Binder design against a Bacillus DUF2314 domain-containing protein

A phenylalanine set in an acidic, glycine-containing loop is the most distinctive residue of this site. It belongs to the target, a DUF2314 domain-containing protein from Bacillus, whose sequence here may represent a single domain. All structures and outcomes below are computational predictions, and none comes from an assay.

Target sequence: MTWYLDNVYELNKEAPYTFYLPSSEVLEKLKVGDLVKLIFVSKNEEEDGFNGERMWVEIIERNEKKFVGELSNEPYRLDLKIGDKISFGMENICGARRSRVSNAGA

Starting design, a 70-residue minibinder: MKFTLKEALELFKKYRDEIKEVLKKKGYDVPEEQIQGVFVSTALFGISNPYSLVEDVVDQIENMYGNQFN

Predicted structure:
């Protein structure tokens, strides 16, 4: 495996004034169909100064603080593709976007 | 290879106006020094890429305002 998911709590701790987490209210409301942004870090060191990618993942399953999602955008560099299954936790989420259809059943 | 602070600040000049325009279209009026701080942090950590750098910075700034589900 050539990548891992970064821990955004650790990034926030390292850069509290320049790296921001989604609010607890946003994280608590995440449901199937919502998009989250995860940081995929390459295990291979790259020469252009960029060694990670932030990519959108659509939530397909949530069990409390643990999630399964499907990769929603094409990677710049990593050996992943749209639709790949990604398991992640609250500690991996650096962004969120409400699915347009998430309010259709309300 | 890592960006120095000087290199990150020079890189910011190339993306600054695009980031401001995207934020303005989303209804945000953000001081440039907050944008610069987020940008430089992103570049120094190397956790982005040339194709998504503007979006990654904008997304970080949106976390500051908490409007993603409004």
């Amino acid at each position: 495996m050539t990548w891992y998911l970064d821990n955004v709590y650790e990034l926030n701790k390292e850069a509290p004034y320049t790296f921001y987490l989604p609010s607890s209210e946003v994280l608590e409301k995440l449901k199937v169909g919502d998009l989250v942004k995860l940081i995929f870090v390459s295990k291979n060191e790259e020469e252009d100064g960029f060694n990670g990618e932030r990519m959108w993942v659509e939530i397909i399953e949530r069990n409390e603080k643990k999630f399964v999602g499907e990769l929603s955008n094409e990677p710049y560099r990593l050996d992943l593709k749209i639709g790949d299954k990604i398991s992640f936790g609250m500690e991996n989420i650096c962004g969120a976007r409400r699915s347009r259809v998430s309010n259709a059943g309300a | 290879m890592k960006f120095t602070l000087k290199e990150a600040l020079e890189l910011f000049k190339k993306y600054r106006d695009e980031i401001k325009e995207v934020l303005k279209k989303k209804g945000y009026d953000v001081p440039e020094e907050q944008i610069q701080g987020v940008f430089v942090s992103t570049a120094l950590f190397g956790i982005s890429n040339p194709y998504s750098l503007v979006e990654d910075v904008v997304d970080q700034i949106e976390n500051m305002y908490g409007n993603q589900f409004n």

At the start, the binder's F3 and P50 lie against that phenylalanine, target F50. The binder loop after helix 2 runs alongside target N51, G52 and R54. On helix 3, binder E55, D56 and D59 form salt bridges with target K37, while Q60, N63 and M64 gather around target Y20. The binder's tail reaches target V26 and its neighbours.

Round 1. Assuming the binder acquires D59->N and F69->K, the complex is predicted to be less stable. Neutral asparagine gives up the salt bridge to target K37. The lysine finds no steady partner, whereas phenylalanine lay across target V26, K29, L30, A96, R97 and R98. A positive charge probably suits this basic patch poorly, though either mutation could explain the loss. The starting design stays.

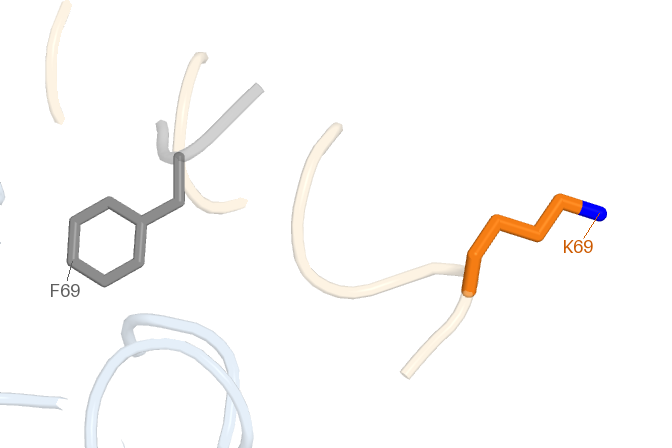
F69->K, with the old binder laid onto the new pose and no target residue close enough to draw; close-ups show the old side chain in gray, the new one in orange and target residues in blue. Here and below, any dashes link polar atoms that lie close in one sampled model; the description keeps to bonds found in a majority of the models.

Round 2. Following G46->R and E55->A, the complex shows impaired predicted binding. The arginine keeps glycine's backbone hydrogen bonds, adds a salt bridge to target E45 and lies along target G49, F50 and N51. Alanine, however, cannot pair with target K37. Losing that bridge, or the flexibility of glycine, may outweigh the new contacts. Neither mutation is kept.

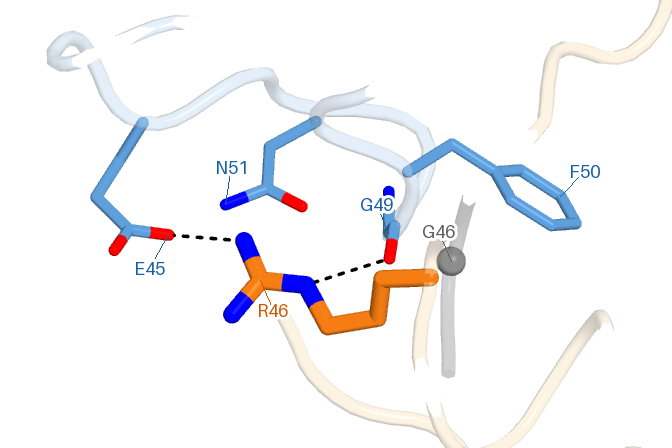
G46->R with target E45, G49, F50 and N51.

Round 3. Computed against the best design so far, I47->G with F69->Y is positive for binding. Isoleucine rested against target I39 and R54. Glycine gives up that packing but bonds backbone to backbone with R54, and binder T42 and G46 also gain hydrogen bonds to that arginine. Removing the side chain may let the loop settle closer. Tyrosine keeps an aromatic ring against target V26 and R98, with a narrower footprint than phenylalanine. The credit cannot be divided here, and both mutations are carried forward.

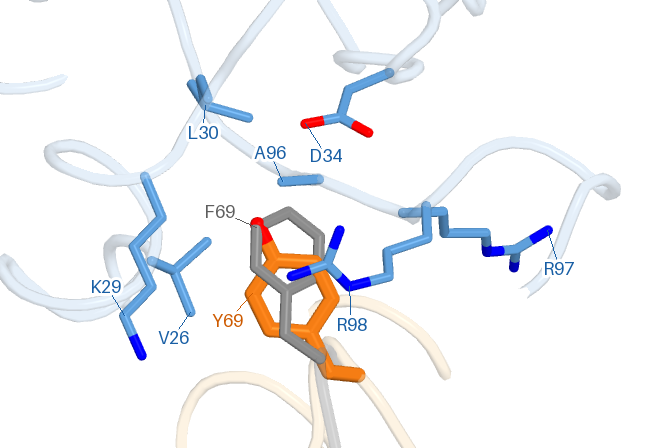
F69->Y with target V26, K29, L30, D34, A96, R97 and R98.

Round 4. With L53->Q and Q68->E, the complex is expected to be far less stable. Leucine gave target F50 a hydrophobic partner, while polar glutamine only grazes the ring. Glutamate at binder position 68 keeps contact with target V26 but loses P22. Poorer cover for F50 is a plausible cause, and the pair is dropped.

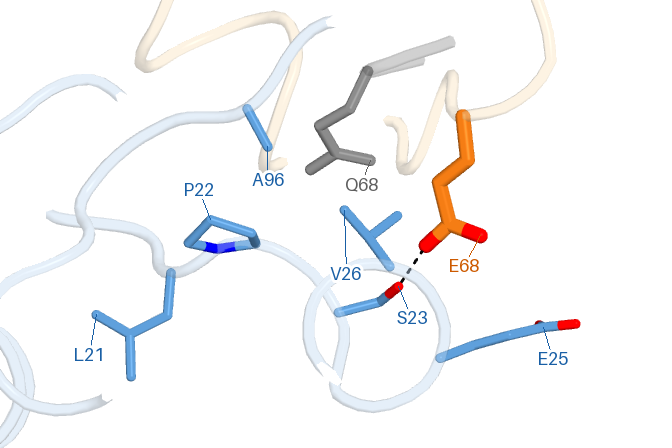
Q68->E with target P22, S23, E25 and V26.

Round 5. After F3->L and V38->A, the modelled complex shows impaired binding. Phenylalanine lay against target G49 and F50, and the smaller leucine makes no steady contact. Binder position 38 is marginal to the interface both before and after. The lost ring contact is the more visible explanation, and neither mutation is retained.

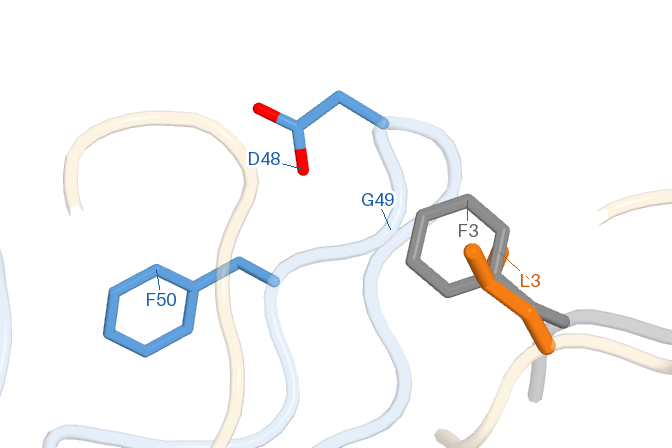
F3->L with target D48, G49 and F50.

Round 6. The computed outcome of T42->D with Y69->S is negative for binding. Aspartate replaces threonine's backbone-mediated hydrogen bond to target R54 with a salt bridge. Serine loses the tyrosine's hold on target V26 and R98, and binder Q68 also leaves V26. The tail appears to need a large side chain to stay in place. The round 3 design stands.

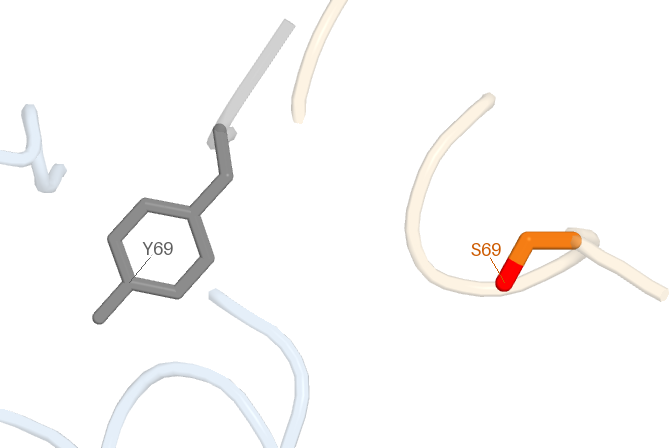
Y69->S, with the old binder laid onto the new pose and no target residue close enough to draw.

Round 7. If the binder takes T42->E and F45->W, the predicted complex is much less stable. Glutamate also trades the hydrogen bond to target R54 for a salt bridge. Phenylalanine fitted among target L11, E14, A15 and F19, but tryptophan reaches only E14 and A15. The larger ring may be too bulky for this spot, or an acid at binder position 42 may disturb the adjoining loop. Both are discarded.

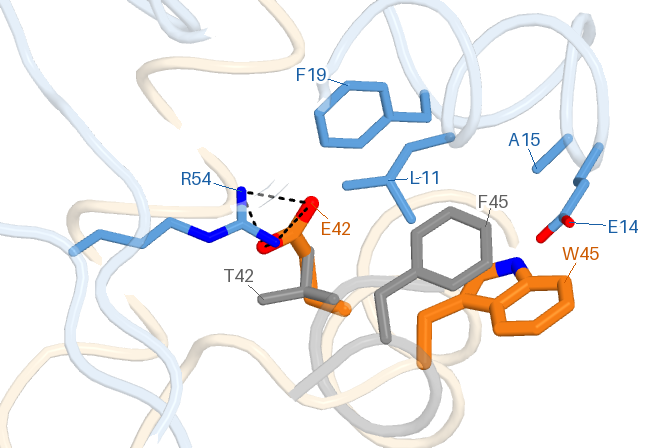
F45->W and T42->E with target L11, E14, A15, F19 and R54.

Round 8. Following P50->V and Q68->M, predicted binding is greatly impaired. The binder's proline touched target F50 and Y76, while valine holds neither, and binder F3 loses F50 too. Proline probably shapes the turn as well as providing a nonpolar surface. Methionine shifts binder position 68 from target P22 and V26 to A96. The pair is not kept.

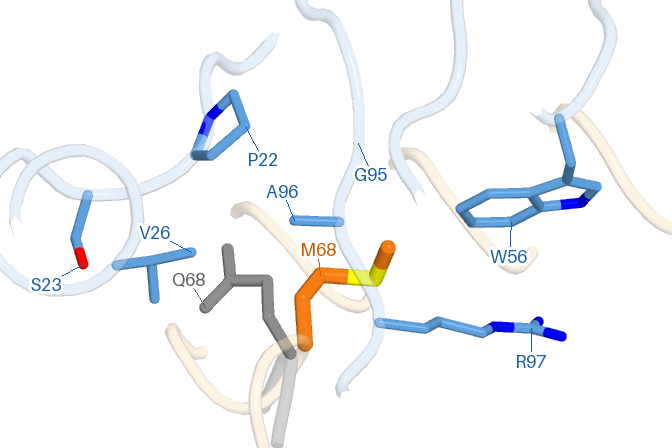
Q68->M with target P22, S23, V26 and A96.

Round 9. Computed against the best design so far, G37->A with Q60->D is strongly negative for binding. Alanine, like glycine, only brushes target T18. Glutamine lay against target F19 and hydrogen-bonded to the Y20 backbone, and aspartate exchanges both for a salt bridge with R54. That charge pair seems a poor substitute. Neither mutation goes forward.

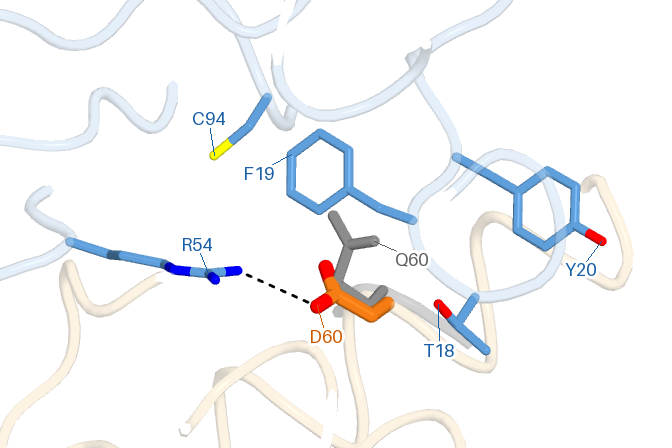
Q60->D with target T18, F19, Y20 and R54.

Round 10. Assuming the binder acquires M64->K and Y69->F, the complex is predicted to be about as stable as before. Lysine lies against target Y20 as methionine did, presumably through its hydrocarbon stem. Phenylalanine regains its broad footprint, adding target K29, L30, A96 and R97. Either ring seems acceptable, which hints that glycine mattered more in round 3, although the accompanying lysine leaves this uncertain. The binder keeps M64 and Y69.

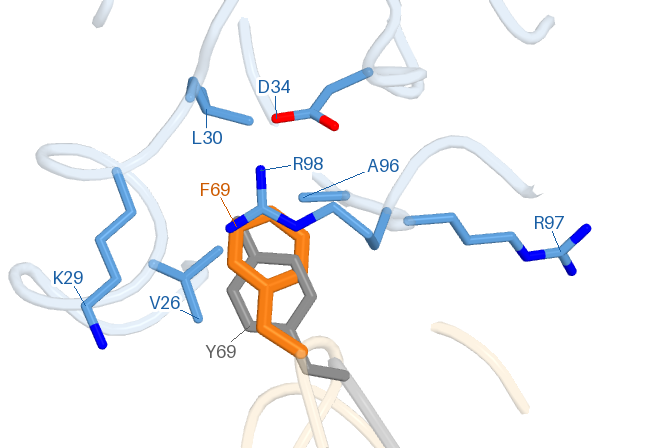
Y69->F with target V26, K29, L30, A96, R97 and R98.

Round 11. After F45->E and E55->P, the complex shows impaired binding in the model. Glutamate abandons phenylalanine's packing among target L11, E14, A15 and F19, and may be repelled by E14. Proline removes a salt bridge to target K37 and could strain helix 3. Both mutations are set aside.

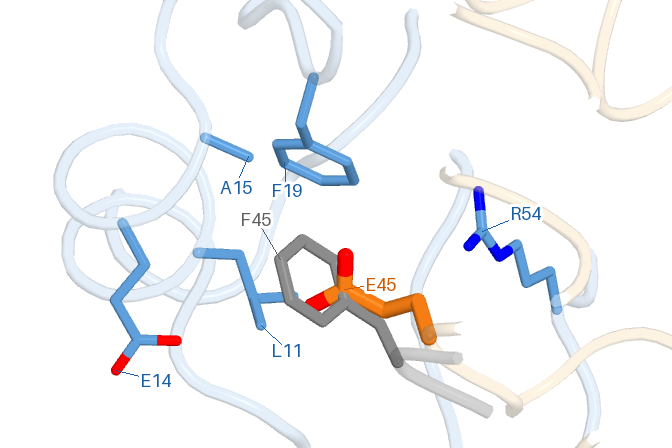
F45->E with target L11, E14, A15, F19 and R54.

Round 12. For S48->P with Q60->E, the computed outcome is strongly negative for binding. Serine made only glancing contacts, and proline gains packing and a backbone hydrogen bond with target N51. Glutamate, despite matching glutamine in size, loses target F19 and the bond to the Y20 backbone. This suggests that the amide's hydrogen-bond donor matters, though proline may also distort the loop. The best design so far is unchanged.

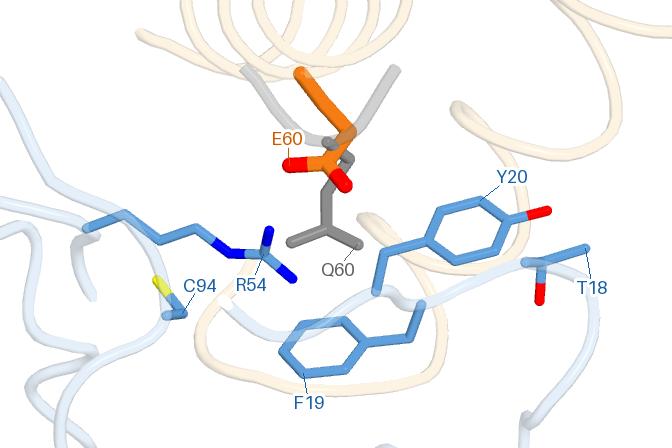
Q60->E with target T18, F19, Y20 and R54.

Round 13. With T42->I and S48->L, the complex is expected to be far less stable. Isoleucine leans on target R54 and leucine on F50, but the hydrogen bonds from binder positions 42 and 46 to R54 disappear, as does the contact between binder L53 and target F50. The added bulk may push the loop out of place. Neither is kept.

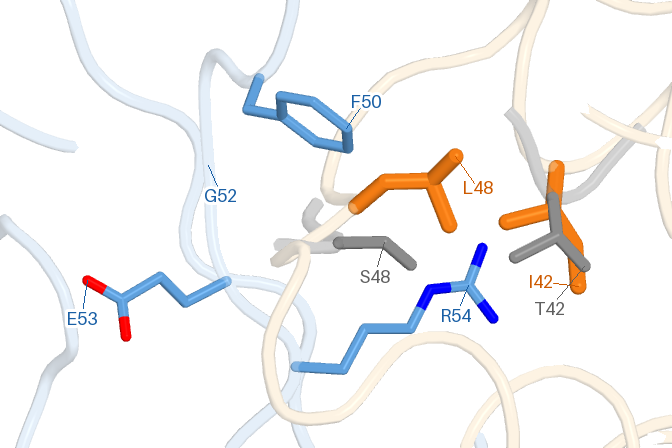
S48->L and T42->I with target F50, G52, E53 and R54.

Round 14. Following K2->S and D59->H, the complex shows severely impaired predicted binding. Binder position 2 hardly meets the target with either residue. Aspartate formed salt bridges with target K37 and R97, whereas histidine merely rests against K37 and G95. Together with round 1, this points to a need for negative charge here. The pair is dropped.

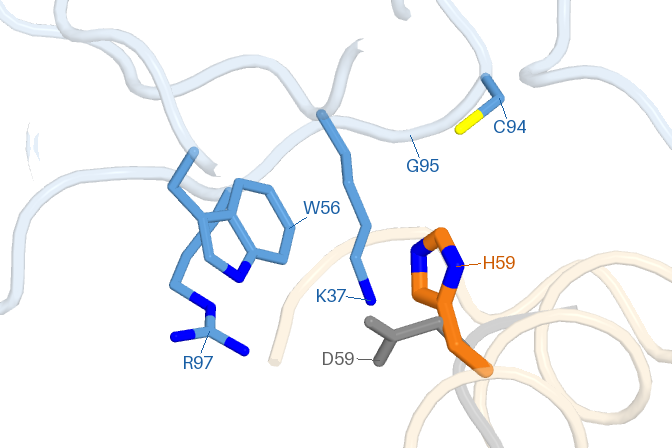
D59->H with target K37, W56, C94, G95 and R97.

Round 15. Computed against the best design so far, F3->V with Q60->V is strongly negative for binding. Valine at binder position 3 still touches target G49 and F50. At position 60, valine keeps target F19 but cannot hydrogen-bond to the Y20 backbone. Every replacement of binder Q60 loses that bond, making it the likeliest shared cause. Both mutations are discarded.

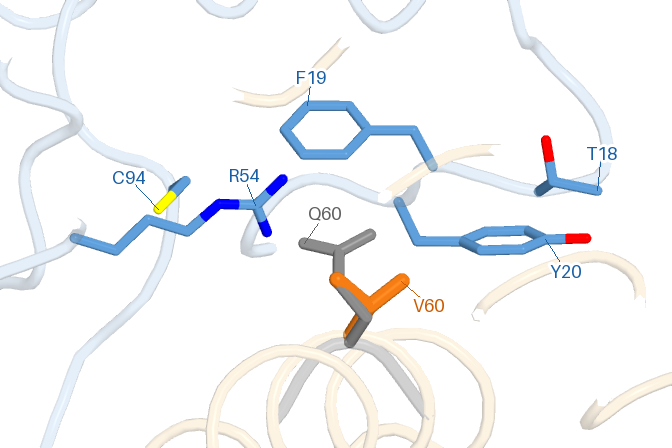
Q60->V with target T18, F19, Y20 and R54.

Round 16. Assuming the binder acquires F45->L and N63->I, the complex is predicted to be more stable. Leucine preserves phenylalanine's contacts with target L11, E14, A15 and F19 using less bulk. Isoleucine gives up asparagine's hydrogen bonds to the target Y20 and C94 backbones and its contacts with L21 and P22, but still lies against Y20. Binder Q60 now packs against Y20 too, and binder Y69 bonds to the target K29 backbone. A snugger nonpolar fit may explain the gain, though the contacts do not settle it. Both mutations are carried forward.

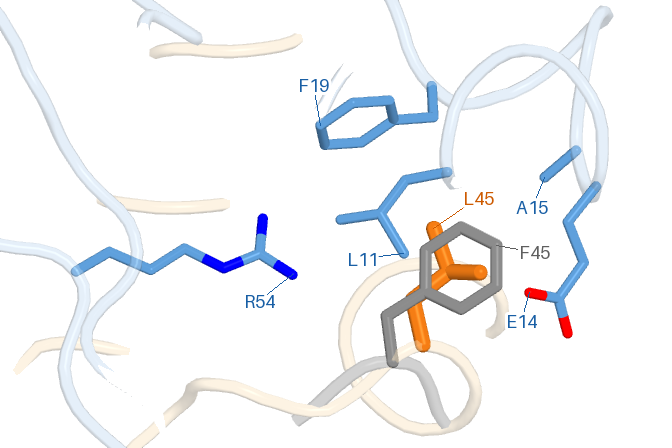
F45->L with target L11, E14, A15, F19 and R54.

Round 17. Following L45->K and Q68->D, predicted binding is essentially unchanged. Lysine keeps target L11 and forms a salt bridge with E14, perhaps offsetting the loss of A15 and F19. Aspartate preserves glutamine's hydrogen bonds to target S23 and touches P22 instead of V26. The binder keeps L45 and Q68.

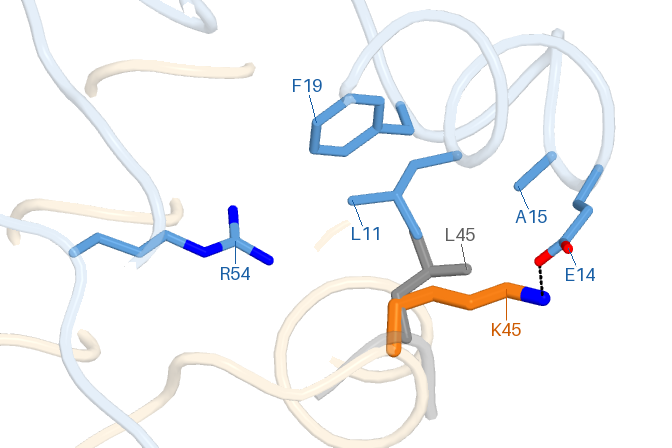
L45->K with target L11, E14, A15, F19 and R54.

The best design overall is that of round 16, carrying F45->L, I47->G, N63->I and F69->Y. Its interface is modelled with confidence, and its predicted binding is far better than that of the start.

Final design: MKFTLKEALELFKKYRDEIKEVLKKKGYDVPEEQIQGVFVSTALLGGSNPYSLVEDVVDQIEIMYGNQYN

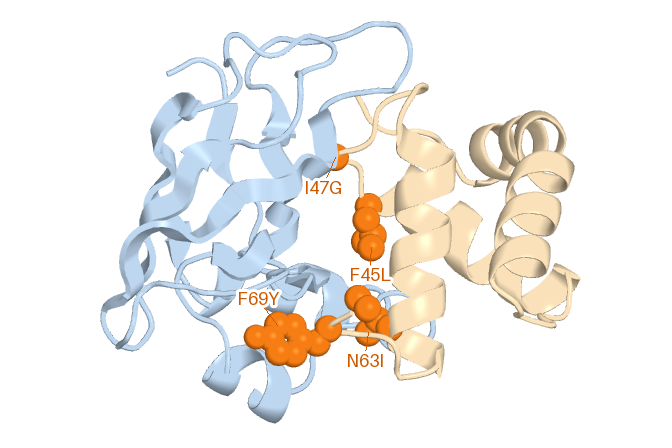
The whole final complex, with the target in pale blue, the binder in pale orange and the side chains that differ from the start as orange spheres.

Because every round pairs mutations, the preferences of single positions remain inferences. The predictions favor a binder with glutamine at position 60, bonding to the target's Y20 backbone, and nonpolar I63 beside that tyrosine. They favor acids at binder positions 55, 56 and 59 facing target K37, with D59 also reaching R97. Target F50 is best served by the nonpolar group of binder F3, L11, P50 and L53, and target R54 by backbone hydrogen bonds from binder G46 and G47.

At binder position 45, the predictions favor leucine against target L11, A15 and F19, with lysine apparently tolerated beside E14. Position 69 wants an aromatic ring over target V26 and R98. They disfavor tryptophan or glutamate at 45, lysine or serine at 69, larger side chains at 46 and 48, replacing T42, P50 or Q60, and removing the acids that face K37. New salt bridges to target R54 appear only in designs predicted to bind less well, so the bonds between that arginine and the binder's backbone are the ones to preserve.